Biochemist: The target is glutaredoxin from an unclassified Candidatus Omnitrophota: MPALTLYYRDTCPYCQKVLNHLKQANISVTMKNVETAPANREELITIGGKGQIPCLVIDGKALYESDGIVTWFKKNYKK

The starting antibody Fv is: VH: QVQLQQSGAELAKPGASVNLSCKASGYTFKDYSLHWVKQRPGQGLEWIGYIYPEYDKISYNQQFKDKATLTADKSSSTAYMQLSRLTYEDSSVYYCARLEFTESDSSLGEGVWGTGTTVTVSS VL: DVLMTQIPLSLPVSLGDQASISCRSSQNLLYSGGNYYLEWYLQKPGQSPKLLIYKASNRASGVPDRFSGSGSGTDFTLKISRVEAEDLGVYYCFQNFAALFTFGSGTKLEIK

In silico complex, binder last:
């Protein structure tokens, strides 16, 4: 499996869509909360060029948009 | 339209507890965070915490972590805040608010506040 | 914690004056595409706060265009081009960038 890091905040409904999918699918990834630790947003901006959340970083490459992230997990994540 | 209806004024003695309620209408209650804010007489606004009802996600301002307990009942679209071990410093107006508005909708800036509940702590 | 410093604390005006209120955050509030986690609220006497401006510069629904928000990074300004009696009250800036979410100390707009 590639290195996976999810950048998110709890008050964002689109982030909750991704988080709910991970919970239902019993998927565990590195989690970086930008709401409680603002330095994580600075990291995300450096990696992907913008601080938009949710964002899945896959081997250092940013994937934005909650629907695309959920689709990526459904298609590519193997337990 | 979006409305947050708060429970009536509370008069309590020091050391007691009170329960405040906030009933939401006009939107899907479980899908948004609901925030609580304190305002002492003649003073500014202090953020207490939020609850995100769909996932029972709760976050507190550290100053309020031992004072306030947030819950929600999705079936009645009602959020609750219990204030415990009341002191005179807890005498305030307490607001519930849908403050999160936002990255996802960008459309109109529809943040909504309840009418407030006055809590008076007096011997 | 993100500290919000609001200036002035009291702003006496005559009706028809331009008013300007400053808010400075201890951290950059940028989230995406030039948008900022900065809101302005007005609390009129005896009322709950009402949202005026979100994302630093967008007027909320029903807010007159005499209100404008501007700024970037850590420095934000609310302007009222011509103050009317209904504009009197206390103005708060608010950041929802990071927990703990925080309000500025407020600016009381009042008739001098």
């Amino acid at each position: 499996m590639p290195a996976l890091t999810l950048y998110y905040r709890d008050t964002c409904p689109y982030c909750q869509k991704v988080l709910n999918h991970l919970k239902q699918a019993n998927i565990s990834v590195t989690m970086k909360n930008v709401e409680t630790a603002p330095a994580n947003r600075e990291e995300l901006i450096t990696i992907g060029g913008k601080g938009q959340i949710p964002c899945l970083v896959i081997d250092g490459k940013a994937l934005y948009e909650s629907d695309g992230i959920v689709t990526w997990f459904k298609k590519n994540y193997k337990k | 339209q979006v409305q947050l209806q708060q429970s009536g004024a509370e008069l309590a003695k020091p050391g007691a507890s009170v329960n405040l309620s906030c009933k939401a209408s006009g939107y899907t209650f479980k899908d948004y965070s609901l925030h609580w804010v304190k305002q002492r007489p003649g003073q500014g606004l202090e953020w207490i915490g939020y609850i995100y009802p769909e996932y029972d996600k709760i976050s507190y301002n550290q100053q309020f972590k031992d004072k306030a307990t947030l819950t929600a009942d999705k079936s009645s679209s009602t959020a609750y805040m219990q204030l415990s071990r009341l002191t005179y410093e807890d005498s305030s107006v307490y607001y519930c608010a849908r403050l999160e508005f936002t990255e996802s909708d960008s459309s109109l800036g529809e943040g909504v506040w309840g009418t407030g509940t006055t809590v008076t702590v007096s011997s | 914690d993100v500290l919000m410093t609001q200036i002035p604390l009291s702003l006496p005006v005559s009706l028809g004056d331009q008013a300007s209120i400053s808010c400075r955050s201890s951290q950059n509030l940028l989230y995406s595409g030039g948008n900022y986690y900065l809101e302005w609220y007005l609390q009129k006497p005896g009322q709950s706060p009402k949202l005026l401006i979100y994302k630093a510069s967008n007027r909320a629904s029903g807010v007159p265009d005499r209100f404008s928000g501007s700024g970037s990074g850590t420095d934000f300004t609310l302007k009222i081009s011509r103050v009317e009696a209904e504009d009197l009250g206390v103005y708060y800036c608010f950041q929802n960038f990071a927990a703990l979410f925080t309000f500025g100390s407020g600016t009381k707009l009042e008739i001098k």

Structural biologist: Every structure and outcome here is a computed prediction, with no binding measured.

Biochemist: Numbering sequentially along each chain, how do heavy Tyr55 to Asn and heavy Ser104 to Asp fare?

Structural biologist: The mutant comes out ahead in the prediction and becomes the template for further substitutions. The starting antibody cannot be placed reliably, but now heavy Asn55 in CDR-H2 hydrogen-bonds to target Gln16, while heavy Asp104 in CDR-H3 grazes target Tyr14 and Gln52. Pairing two amides may help, though either substitution could be responsible.

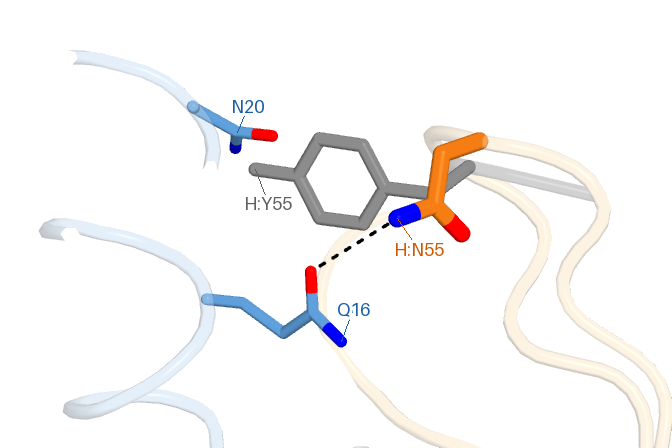
Heavy Tyr55 to Asn beside target Gln16 and Asn20, with the old side chain gray, the new orange and the target blue. In every panel, a dashed line is a polar contact in that particular model; some don't hold up in repeat predictions, and the text doesn't count them.

Biochemist: What about heavy Asp104 to Gly with light Ala98 to Val?

Structural biologist: That comes out far behind, with no dependable pose. Light Ala98 in CDR-L3 rests against target Pro38, where branched valine may crowd, but glycine could also loosen CDR-H3.

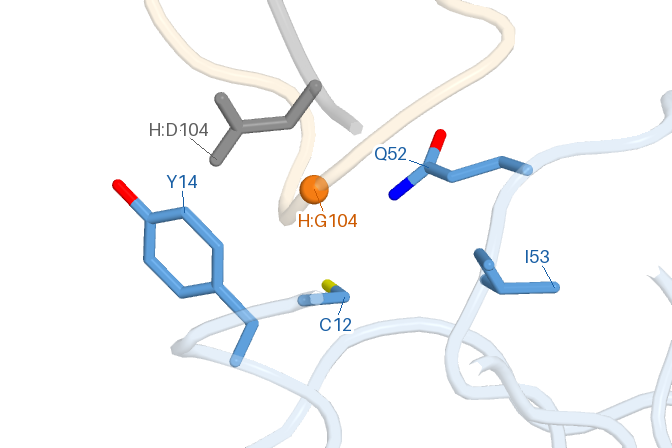
Heavy Asp104 to Gly near target Tyr14 and Gln52.

Biochemist: And heavy Glu103 to Asp with light Asn96 to Asp?

Structural biologist: The prediction puts it far behind and cannot settle its placement. In the template, heavy Glu103 forms salt bridges with target Arg9 and Arg41, and light Asn96 hydrogen-bonds through its backbone to that same Arg9. A shorter reach or an extra charge might upset this cluster.

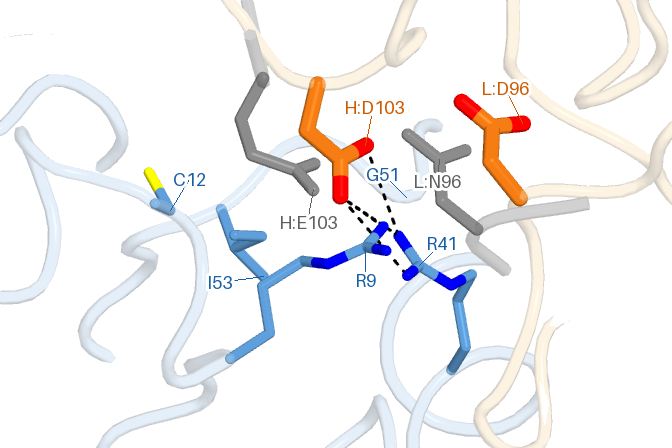
Heavy Glu103 to Asp and light Asn96 to Asp near target Arg9 and Arg41.

Biochemist: Suppose heavy Glu103 to Asp accompanies light Tyr37 to Leu and light Ala99 to Leu?

Structural biologist: This comes out far ahead and is the new template. Heavy Asp103 keeps both salt bridges, which casts suspicion on light Asp96 in the previous mutant. Light Leu37 in CDR-L1 gives up tyrosine's hydrogen bond and packing with target Arg41. Light Leu99 retains a backbone hydrogen bond with target Glu35 and adds packing there, plausibly improving the fit, though no substitution is isolated.

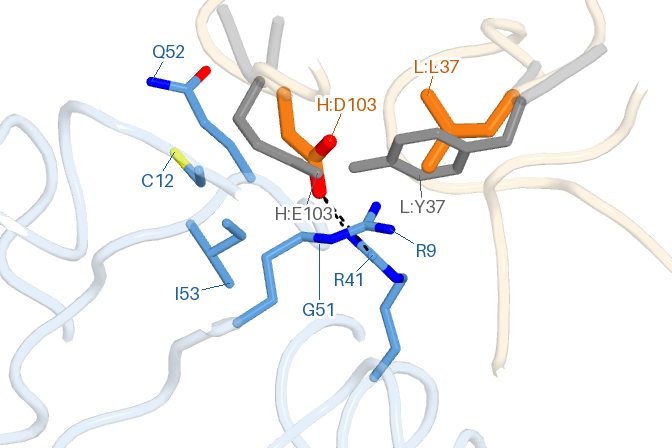
Heavy Glu103 to Asp and light Tyr37 to Leu near target Arg9 and Arg41.

Biochemist: What do light Tyr31 to Leu and light Phe97 to Tyr do?

Structural biologist: They come out ahead, and both join the template. Light Leu31 preserves a backbone hydrogen bond with target Gly51, and light Tyr97 still lies against target Pro38 and Arg41. The benefit may arise elsewhere: light Ser32 now meets target Lys50, and heavy Asp104 no longer sits near the like charge of target Glu65.

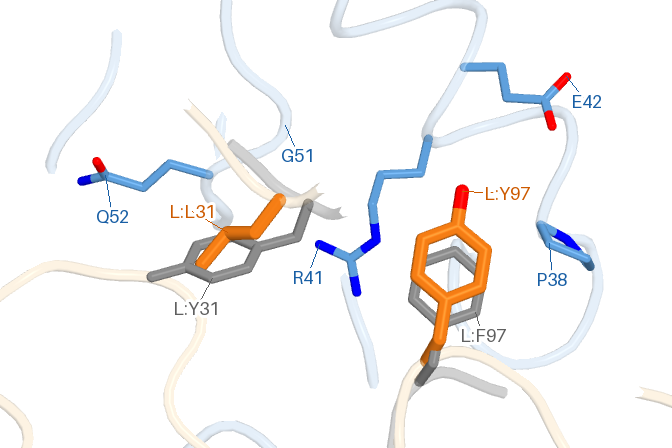
Light Phe97 to Tyr and Tyr31 to Leu near target Pro38, Arg41 and Gly51.

Biochemist: How about heavy Tyr32 to Asn and heavy Lys57 to Tyr?

Structural biologist: They fall far behind, without a reliable pose. The template sets heavy Tyr32 in CDR-H1 against target Pro13 and heavy Lys57 against target Asp10. Losing a ring on proline, or a positive charge beside an acid, could explain it.

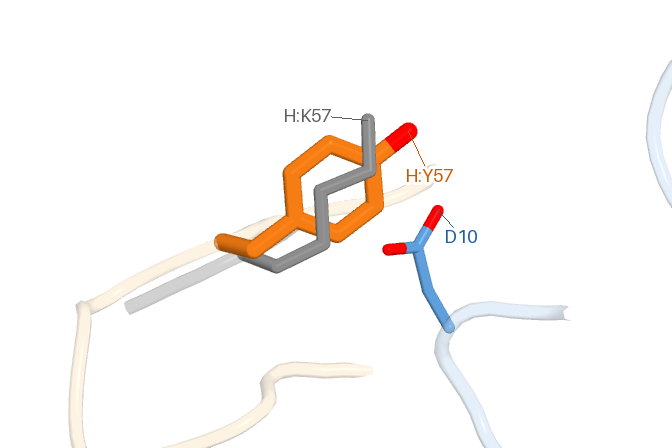
Heavy Lys57 to Tyr near target Asp10, overlaid on the template's pose.

Biochemist: And three heavy substitutions, Tyr50 to Asn, Tyr52 to Leu and Asp103 to Leu?

Structural biologist: The mutant comes out far behind, and its pose shifts. Heavy Leu103 touches target Gln52 and Glu65 but cannot form the arginine salt bridges. Heavy Asn50 hydrogen-bonds to target Thr11 instead of Glu35, while heavy Leu52 extends its packing from target Gln16 to Thr11 and Pro13. The new contacts apparently cannot replace the old polar network.

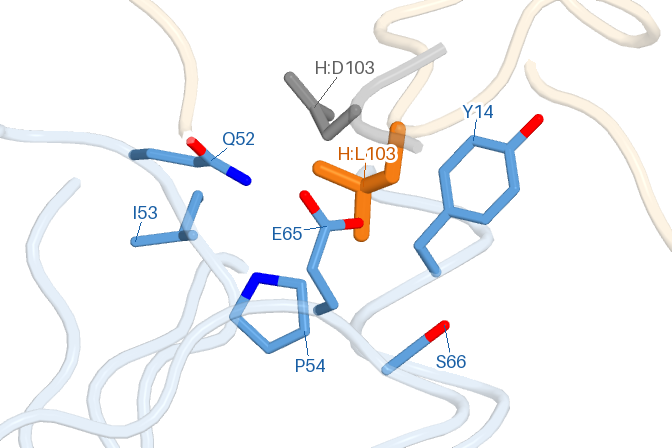
Heavy Asp103 to Leu near target Gln52 and Glu65, with the template overlaid on the new pose.

Biochemist: What of heavy Tyr52 to Lys, light Tyr97 to Ile and light Phe101 to Trp?

Structural biologist: These land far behind, their placement uncertain. The rings covering target Gln16, Pro38 and Arg41 are gone, and tryptophan may be too bulky where light Phe101 skims target Arg9 and Glu35.

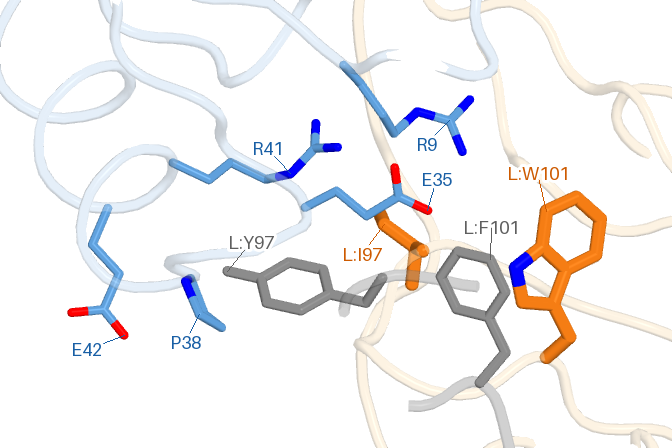
Light Tyr97 to Ile and Phe101 to Trp near target Arg9, Glu35, Pro38 and Arg41.

Biochemist: How do light Leu31 to Tyr and light Phe101 to Tyr compare?

Structural biologist: They come out far behind. Light Tyr31 adds packing on target Gly51 and Gln52, and light Tyr101 hydrogen-bonds to target Glu35. However, heavy Tyr50 loses its hydrogen bond to that glutamate, heavy Asn55 loses its bond to target Gln16, and target Arg9 switches from heavy Asp103 to heavy Glu100. New partners may be displacing better ones.

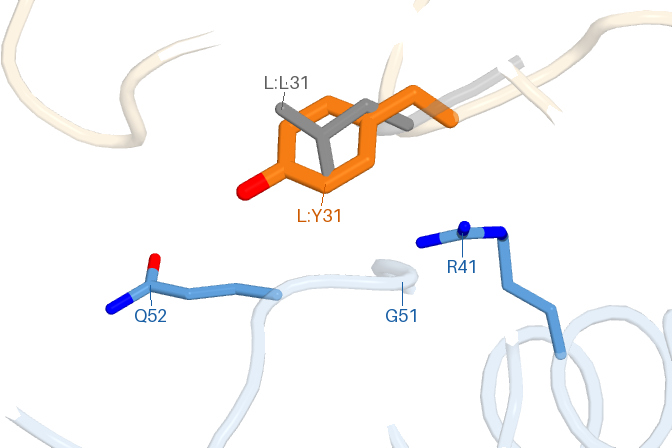
Light Leu31 to Tyr near target Gly51 and Gln52.

Biochemist: And heavy Tyr52 to Trp, light Leu31 to Ile and light Leu37 to Gly?

Structural biologist: The prediction leaves them far behind. Heavy Trp52 meets target Thr11 instead of Gln16, light Ile31 adds packing on target Arg41, and light Gly37 has no lasting contact. The cost may lie in lost contacts from heavy Tyr32, heavy Asn55 and light Asn96.

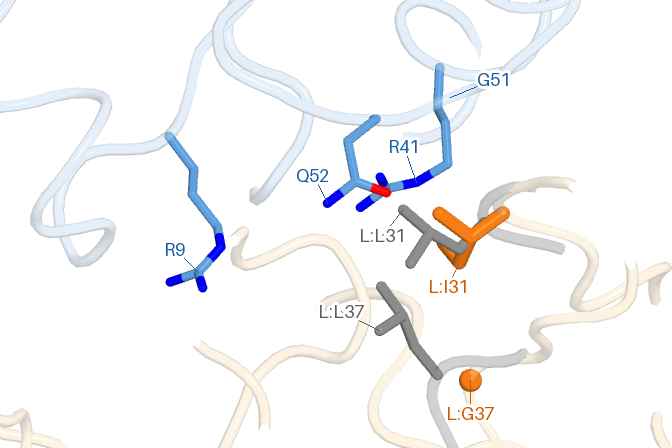
Light Leu31 to Ile and Leu37 to Gly near target Arg9, Arg41 and Gly51.

Biochemist: What happens with heavy Tyr52 to His and heavy Asp103 to Asn?

Structural biologist: That mutant comes out behind. Heavy His52 still covers target Gln16. Neutral heavy Asn103 hydrogen-bonds to the backbone of target Ile53 but loses both salt bridges, suggesting that charge matters here beyond shape.

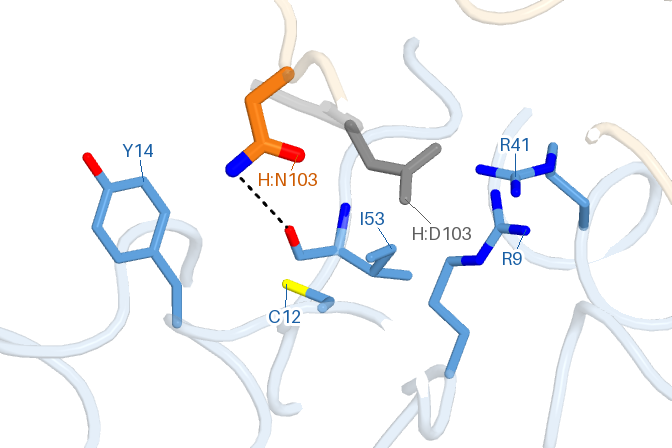
Heavy Asp103 to Asn near target Arg9, Arg41 and Ile53.

Biochemist: And heavy Ser33 to Phe with heavy Glu54 to Val?

Structural biologist: The pair falls behind. Heavy Phe33 reaches target Asp10 as well as Thr11, while heavy Val54 loses a faint contact with target Asn20. Heavy Tyr32 leaves target Pro13 and heavy Asn55 loses its hydrogen bond, perhaps displaced by the added bulk.

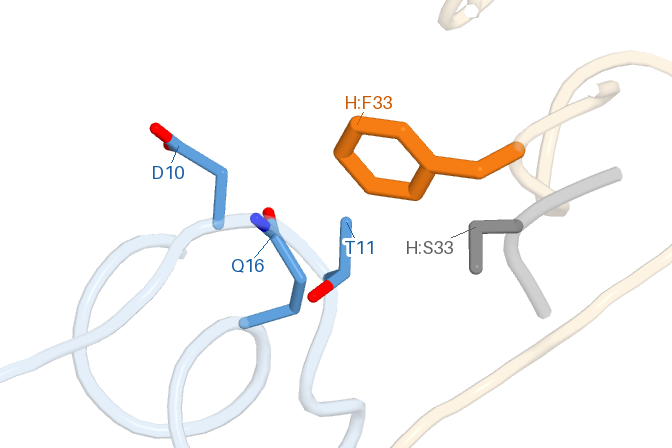
Heavy Ser33 to Phe near target Asp10 and Thr11.

Biochemist: What about heavy Lys57 to Glu and light Phe101 to Tyr?

Structural biologist: They come out far behind, with no trustworthy pose. Heavy Glu57 would bring a negative charge beside target Asp10, inviting repulsion. Light Tyr101 also appears in an earlier trailing mutant, so either could be responsible.

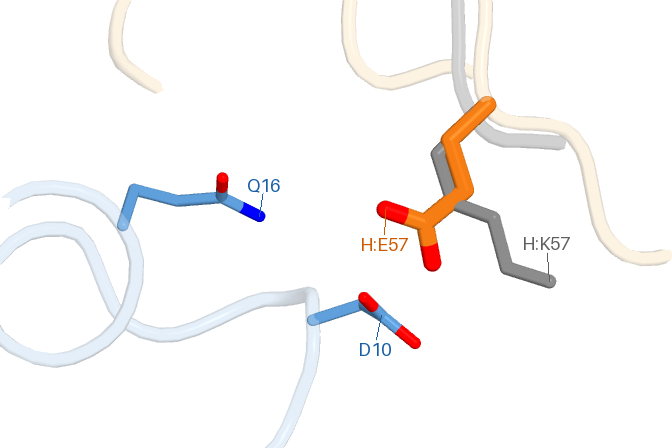
Heavy Lys57 to Glu near target Asp10 and Gln16, overlaid on the template's pose.

Biochemist: How do light Asn96 to Glu and light Ala98 to Thr fare?

Structural biologist: Far behind in the prediction, which finds no settled placement. The original residues meet target Arg9 and Pro38, respectively. As before, an acid at light 96 or branching at light 98 accompanies a setback, suggesting that this stretch tolerates them poorly.

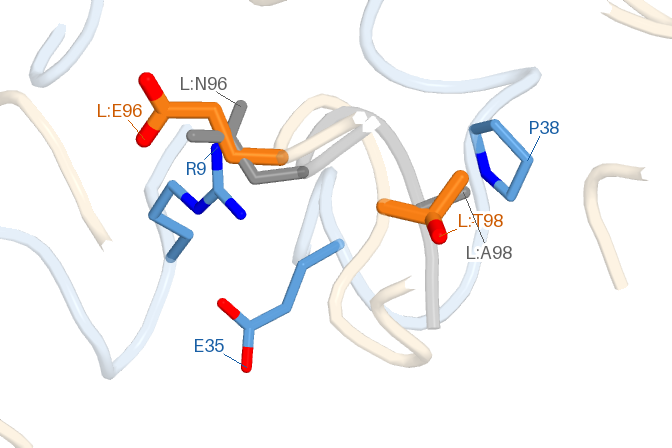
Light Ala98 to Thr and Asn96 to Glu near target Arg9 and Pro38, overlaid on the template's pose.

Biochemist: And heavy Asp104 to Gly with heavy Ser106 to Lys?

Structural biologist: This mutant comes out ahead and becomes the template. Heavy Gly104 gives up packing on target Tyr14, and heavy Lys106 lies against that tyrosine in place of serine's hydrogen bond. Between them, heavy Asp105 gains contact with target Tyr14 and Glu65 and hydrogen-bonds to the backbone of target Ser66. Glycine's flexibility may let the loop resettle, which makes light Val98 the likelier problem in the earlier Gly104 mutant, although the background differs.

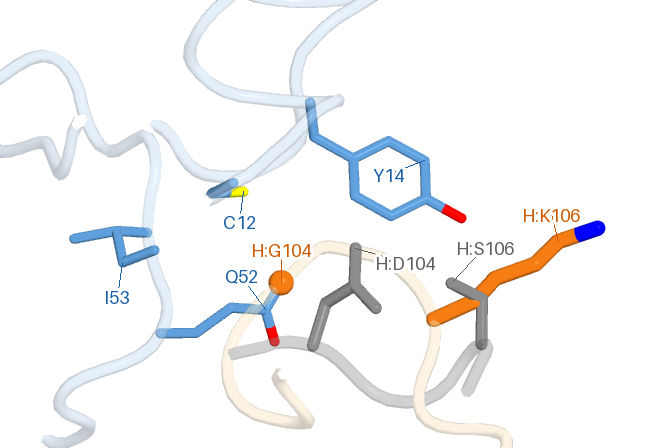
Heavy Asp104 to Gly and Ser106 to Lys near target Tyr14 and Gln52.

Biochemist: What do heavy Tyr32 to Thr and light Leu30 to Tyr do?

Structural biologist: They come out about level, so the template stays. Light Tyr30 rests on target Ile45 as leucine does, while heavy Thr32 loses target Pro13. Either that contact is dispensable or the other substitution compensates.

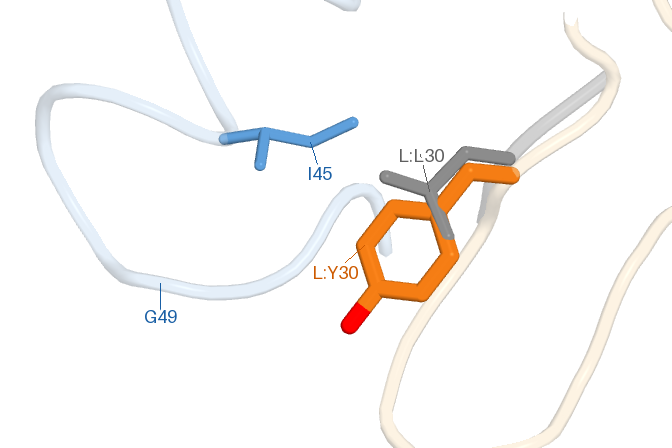
Light Leu30 to Tyr near target Ile45 and Gly49.

Biochemist: Which design leads overall?

Structural biologist: The current template, far ahead of the start and with a confidently predicted interface. It carries heavy Asn55, Asp103, Gly104 and Lys106, and light Leu31, Leu37, Tyr97 and Leu99: VH: QVQLQQSGAELAKPGASVNLSCKASGYTFKDYSLHWVKQRPGQGLEWIGYIYPENDKISYNQQFKDKATLTADKSSSTAYMQLSRLTYEDSSVYYCARLEFTDGDKSLGEGVWGTGTTVTVSS VL: DVLMTQIPLSLPVSLGDQASISCRSSQNLLLSGGNYLLEWYLQKPGQSPKLLIYKASNRASGVPDRFSGSGSGTDFTLKISRVEAEDLGVYYCFQNYALLFTFGSGTKLEIK

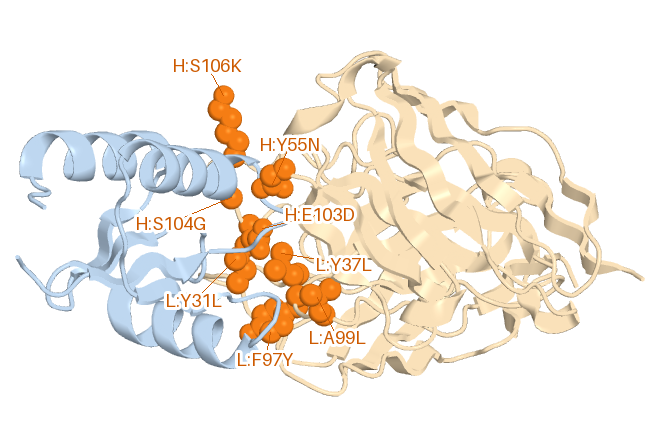
The whole complex, with the target pale blue, the antibody pale orange and side chains that differ from the start as orange spheres.

Biochemist: So what does this target want from a binder?

Structural biologist: The predictions favor an acid at heavy 103 to pair with target Arg9 and Arg41. They favor hydrogen bonds from heavy Tyr50 to target Glu35 and heavy Asn55 to target Gln16, and tyrosine rings at heavy 52 and light 97 for packing. Leucines at light 31 and 99 combine packing with backbone hydrogen bonds to target Gly51 and Glu35, while heavy Gly104, Asp105 and Lys106 fit around target Tyr14.

They disfavor neutralizing heavy 103, replacing heavy Lys57, an acid at light 96, and extra bulk at heavy 33, light 98 or light 101. Because the substitutions come in groups, each of these preferences remains an inference.